Researcher: The target is a DUF1993 domain-containing protein from Sordariomycetidae.

Target sequence: MPAITAFDVSIDLFLRGLRSLKGMLAKAYSHRTDATEVAAKVPENVTFNVQCCVNLAIGGLGLLTATQQESPVWSNDDKSLEKVIASVDQTIALLEGGAKPADLDDVEGRTLEVTYGNGQTAMWGGREYILGYGIPNFMFHLCMVYSNLQSHGVEVGKMDYLLPFMAGMAPNP

Starting minibinder: MKSVIERFKDLLDEYGDEFYDFYESMKEIIKEYLGEEVKGKSLDELIELAEENKAFKLEFEVFLQVVIDSFKAYKRRQ

Modeller: All structures and binding outcomes here are computed predictions, not measurements.

Researcher: The first variant is Y33F+V66Y+S70L. What do the original residues touch?

Modeller: Binder Tyr33 rests against target Met159, Asp160 and Leu163, and Val66 against target Leu163 and Ala167. Binder Ser70 hydrogen-bonds to the target backbone at Gly168 and Met169. The variant underperforms the starting design in silico and has no reliable bound structure. Losing the serine hydroxyl may matter, but the three effects cannot be separated.

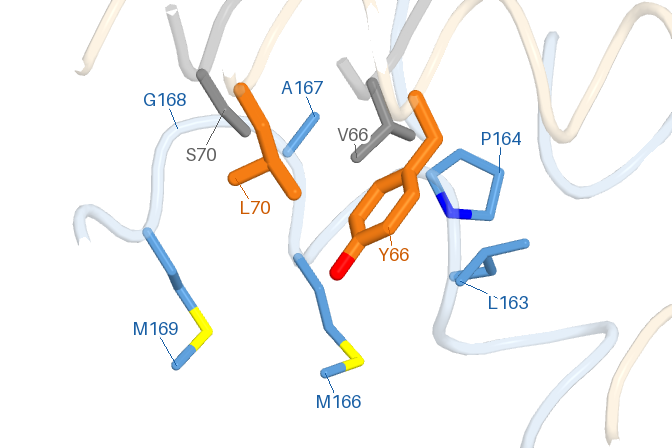
S70L and V66Y near target Leu163, Ala167 and Gly168, with old side chains gray, new ones orange and target residues blue. Dashes in these pictures mark polar contacts in a single prediction; the text counts only contacts that most of the models share.

Researcher: What about E61I?

Modeller: Binder Glu61 forms a salt bridge with target Lys22. The mutation is computed to be unfavorable, so the starting design stays. The new placement is uncertain, but isoleucine cannot pair with lysine's charge, which probably explains the cost.

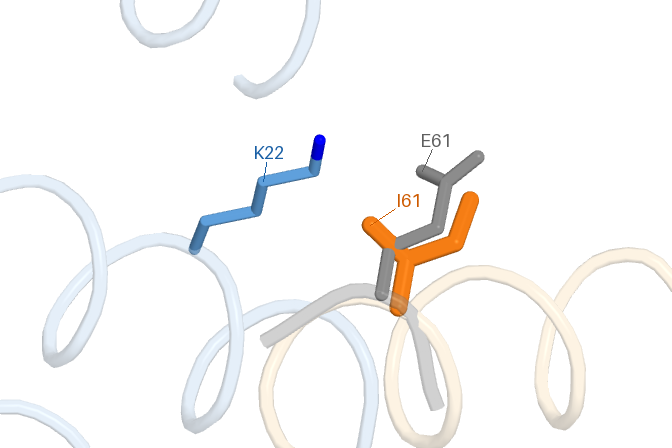
E61I beside target Lys22.

Researcher: And I30W+Y74E+R77F?

Modeller: Binder Ile30 sits against target Leu163. Binder Tyr74 and Arg77 graze target Ala170, with the arginine also brushing Gly168. This combination underperforms in silico, leaving no dependable contacts to read. Tryptophan may be too bulky, though the charge changes could also be responsible.

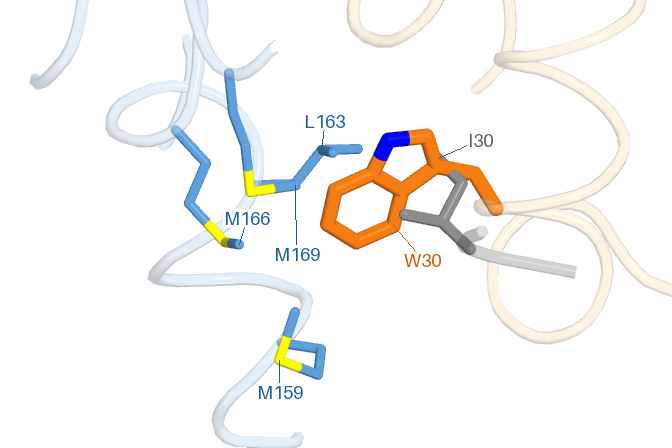
I30W with target Met159, Leu163, Met166 and Met169.

Researcher: How does M26G+K54M+A55V fare?

Modeller: Binder Met26 touches target Met169 and Pro171, while binder Lys54 and Ala55 meet target Tyr29. The set is computed to be unfavorable, and its bound arrangement is unclear. Glycine removes a packing side chain and tends to destabilize helices, which is one possible cause.

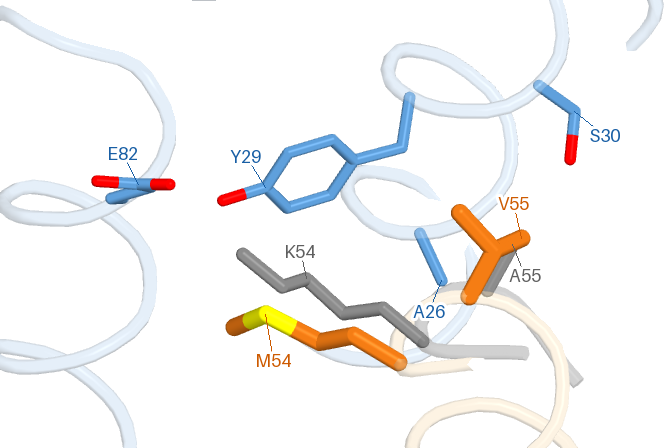
A55V and K54M near target Ala26, Tyr29 and Ser30.

Researcher: What does K54F do alone, at that contact with target Tyr29?

Modeller: It outperforms the starting design in silico and becomes the running best. Binder Phe54, on helix 4, keeps the Tyr29 contact and reaches target Ile85, while binder Glu59 gains contact with target Ala26. An aromatic ring plausibly covers this hydrophobic patch better than a flexible, charged lysine.

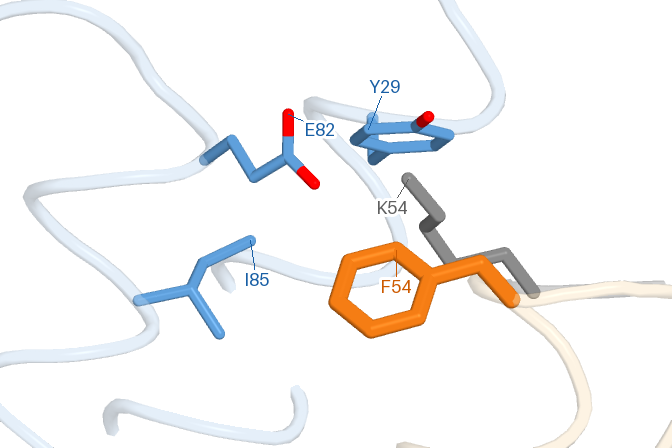
K54F with target Tyr29, Glu82 and Ile85.

Researcher: With Phe54 carried forward, what happens with S70V?

Modeller: Binder Ser70 lies against target Gly168 and bonds to the backbone of that loop. The variant underperforms the running best by a wide margin in silico, with no trustworthy placement. Like the earlier leucine, valine adds bulk and lacks a hydroxyl, suggesting that this spot needs a small hydrogen-bonding residue.

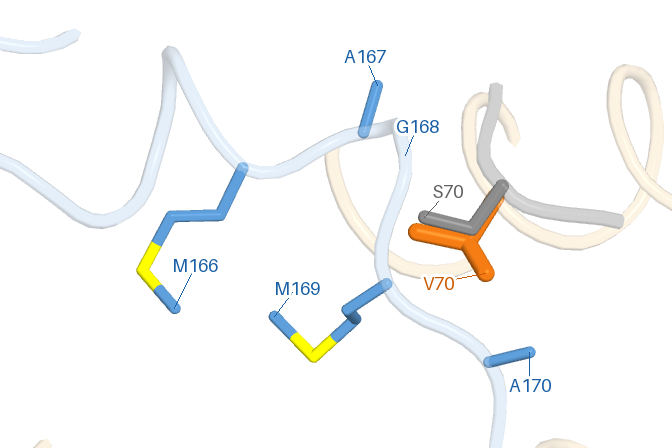
S70V beside target Ala167, Gly168 and Met169.

Researcher: Where does E37Y act?

Modeller: In a binder loop, where Glu37 has no lasting contact with the target. The change is computed to be unfavorable. Tyrosine finds no steady partner either, and binder Phe54 loses target Ile85. The local contacts do not explain that effect.

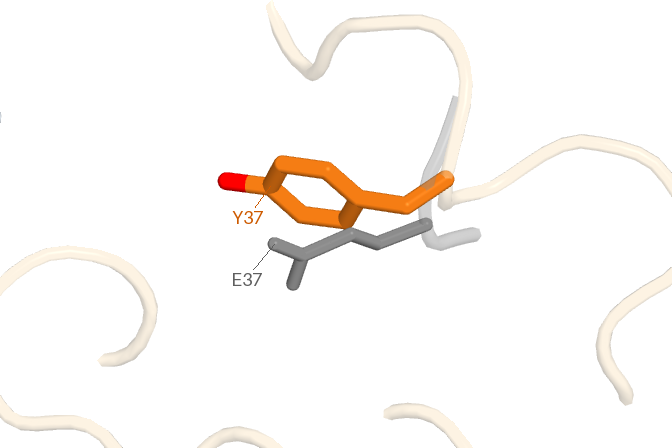
E37Y, with no target residue close enough to draw.

Researcher: What about D69E?

Modeller: Asp69, on binder helix 4, makes a salt bridge with target Arg19. In silico, the variant underperforms. Glutamate touches target Ala167 and no longer makes the bridge, so side-chain length seems to matter as well as charge.

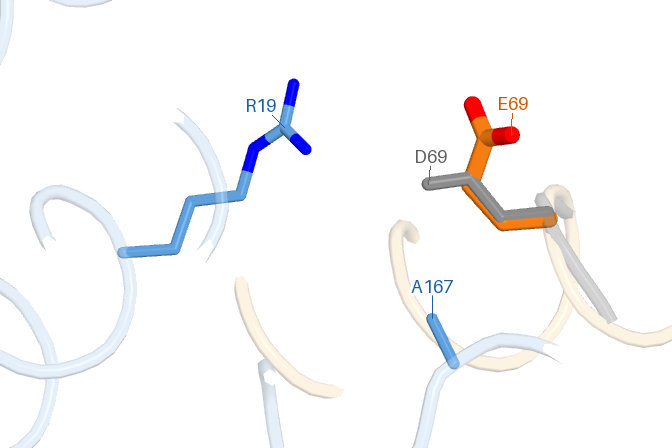
D69E with target Arg19 and Ala167.

Researcher: And F22K+V62Q?

Modeller: Binder Phe22 lies on target Ala170 and Pro171, and binder Val62 on target Lys22 and Pro164. The pair is computed to be strongly unfavorable, and no clear binding arrangement emerges. Both mutations put polar groups at hydrophobic packing positions, so either could be responsible.

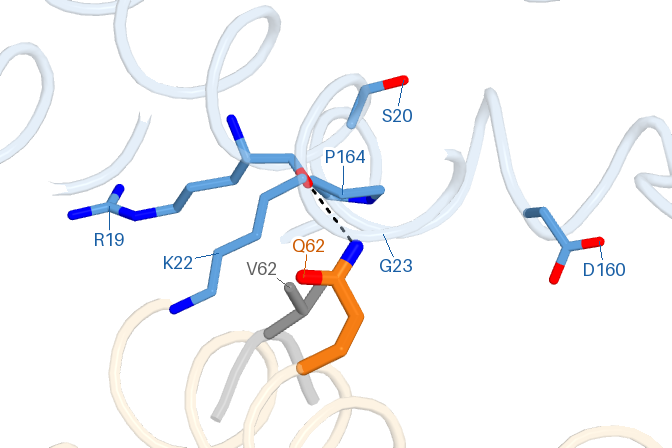
V62Q among target Arg19, Lys22, Gly23 and Pro164.

Researcher: How does A73T compare?

Modeller: Binder Ala73 only skims target Gly168. The variant is about level in silico, so the running best stands. Threonine meets Gly168 more fully, but binder Arg77 loses its hydrogen bond to that residue's backbone, and the effects may cancel.

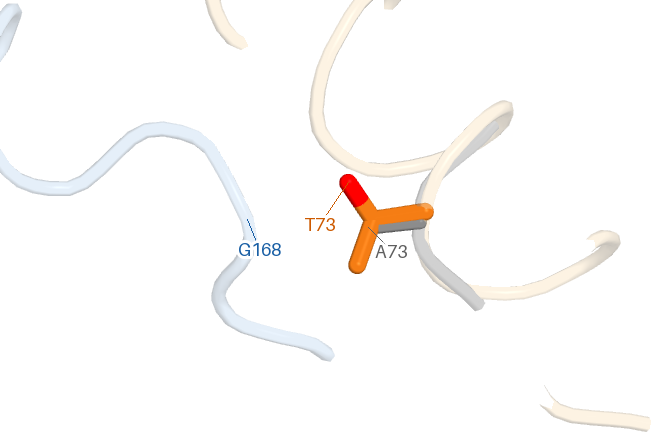
A73T beside target Gly168.

Researcher: What comes of R7I+F54L?

Modeller: Arg7, on binder helix 1, forms a salt bridge with target Glu96, and binder Phe54 spans target Tyr29 and Ile85. Together the mutations underperform in silico. Ile7 has no steady partner, Leu54 keeps only Tyr29, and binder Glu59 loses target Ala26. The missing bridge, leucine's shorter reach or both could explain it.

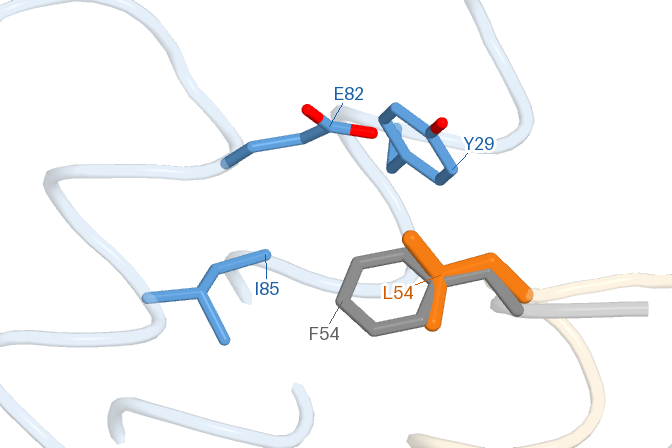
F54L with target Tyr29, Glu82 and Ile85.

Researcher: What about M26K+E59K?

Modeller: In the running best, binder Met26 contacts target Met169 and Pro171, and binder Glu59 contacts target Ala26. The pair is computed to be favorable, and both mutations are carried forward. Binder Lys26 hydrogen-bonds to the backbone of target Ala170. Binder Lys59 keeps the Ala26 contact and forms a salt bridge with target Asp160, despite the target's positive Lys27 nearby.

Elsewhere, binder Val62 gains target Arg19 and binder Tyr74 gains target Pro171. Binder Ser25 and Ile29 lose that proline, and binder Phe22 loses target Ala170. The new polar bonds may outweigh these losses, but neither lysine can be credited alone.

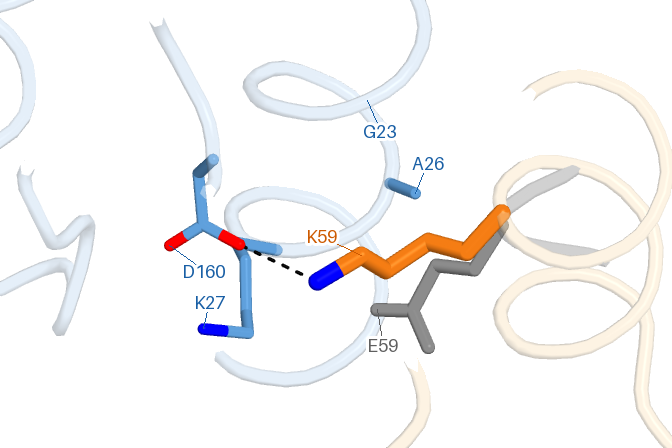
E59K near target Ala26, Lys27 and Asp160.

Researcher: How does E32Q+K59E+F63L do?

Modeller: Binder Lys59 holds that bridge to Asp160, while binder Glu32 and Phe63 lightly touch target Met159 and Leu163, respectively. The variant underperforms heavily in silico. Gln32 and Leu63 remain marginal contacts, and Glu59 pairs with target Lys27 instead. Among other shifts, binder Tyr33 loses target Met159 and binder Phe54 loses target Ile85. Switching charge partners may pull the binder out of position, though losing Phe63 could also disturb its own packing.

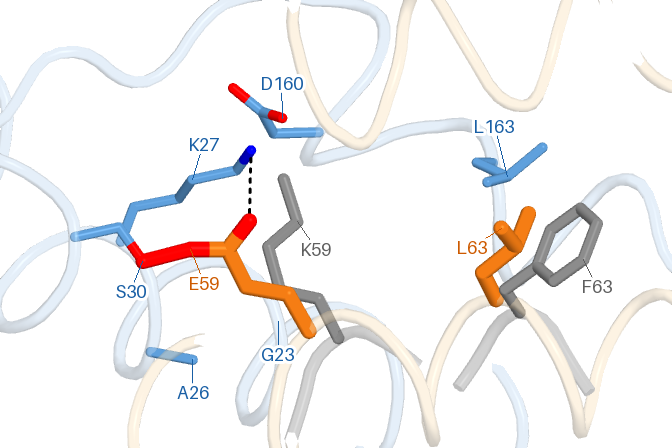
K59E and F63L with target Lys27, Asp160 and Leu163.

Researcher: And K59L+F63L+Q65K?

Modeller: Binder Lys59 and Phe63 start with the same contacts, and binder Gln65 rests on target Arg19. This set is computed to be highly unfavorable, with no reliable geometry. Leucine cannot make the Asp160 bridge, and Lys65 may repel Arg19. This variant and the previous one share F63L, so neither isolates the role of Lys59.

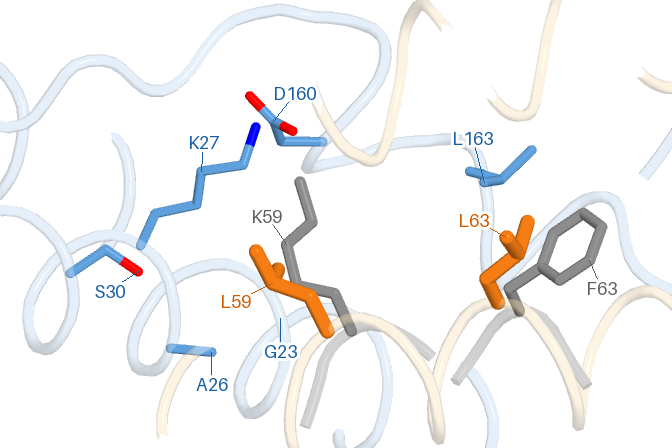
K59L and F63L near target Ala26, Asp160 and Leu163.

Researcher: What happens with M1S+G40D+V66F?

Modeller: In the binder's loops, Met1 just brushes target Ala93 and Gly40 has no steady contact. Binder Val66 sits on target Leu163 and Ala167. The variant outperforms the running best in silico and replaces it. Phe66 keeps both partners and adds target Met166, although binder Val62 loses target Pro164. Neither Ser1 nor Asp40 engages the target steadily.

Broader hydrophobic packing by Phe66 is a plausible reason, but it is not isolated. Tyrosine here belongs to an unfavorable variant, perhaps because of its hydroxyl or the accompanying mutations.

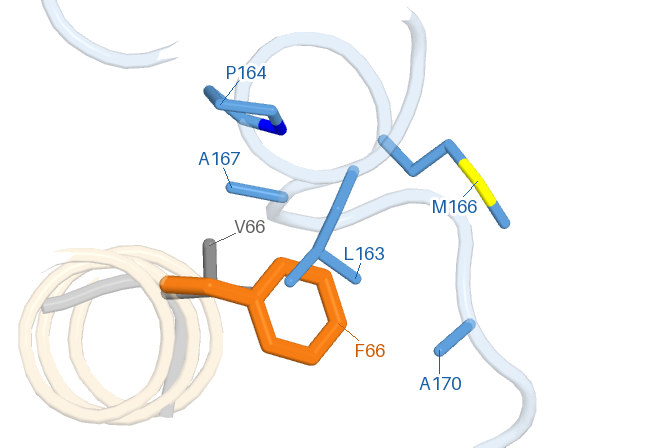
V66F with target Leu163, Met166 and Ala167.

Researcher: Which design is best overall?

Modeller: That one, carrying M1S+M26K+G40D+K54F+E59K+V66F. It far outperforms the starting design in silico, and its interface is predicted with confidence.

Final sequence: SKSVIERFKDLLDEYGDEFYDFYESKKEIIKEYLGEEVKDKSLDELIELAEENFAFKLKFEVFLQFVIDSFKAYKRRQ

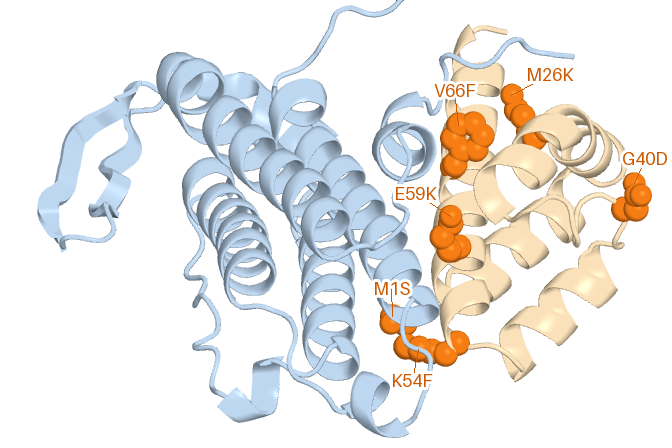
The final complex, with the target pale blue, the binder pale orange and side chains that differ from the start as orange spheres.

Researcher: What does this target want from a binder?

Modeller: The predictions favor hydrophobic packing along binder helix 4: an aromatic Phe54 across target Tyr29 and Ile85, Leu58 and Val62 near target Lys22, and probably Phe66 over target Leu163, Met166 and Ala167. From binder helix 2, Tyr33 covers target Met159, Asp160 and Leu163, while Phe22 meets target Pro173.

They also favor matched charges around that surface, pairing binder Arg7, Lys59, Glu61 and Asp69 with target Glu96, Asp160, Lys22 and Arg19, respectively. The binder's small Ser70 adds a hydrogen bond to the backbone of target Gly168.

Single mutations give the clearest predictions of what to avoid in the binder: a branched hydrophobic residue at 61 or 70, a longer acid at 69, and tyrosine at loop position 37. Combined variants argue more tentatively against polar residues at 22 and 62, a smaller side chain at 54, and giving up Lys59 or Phe63.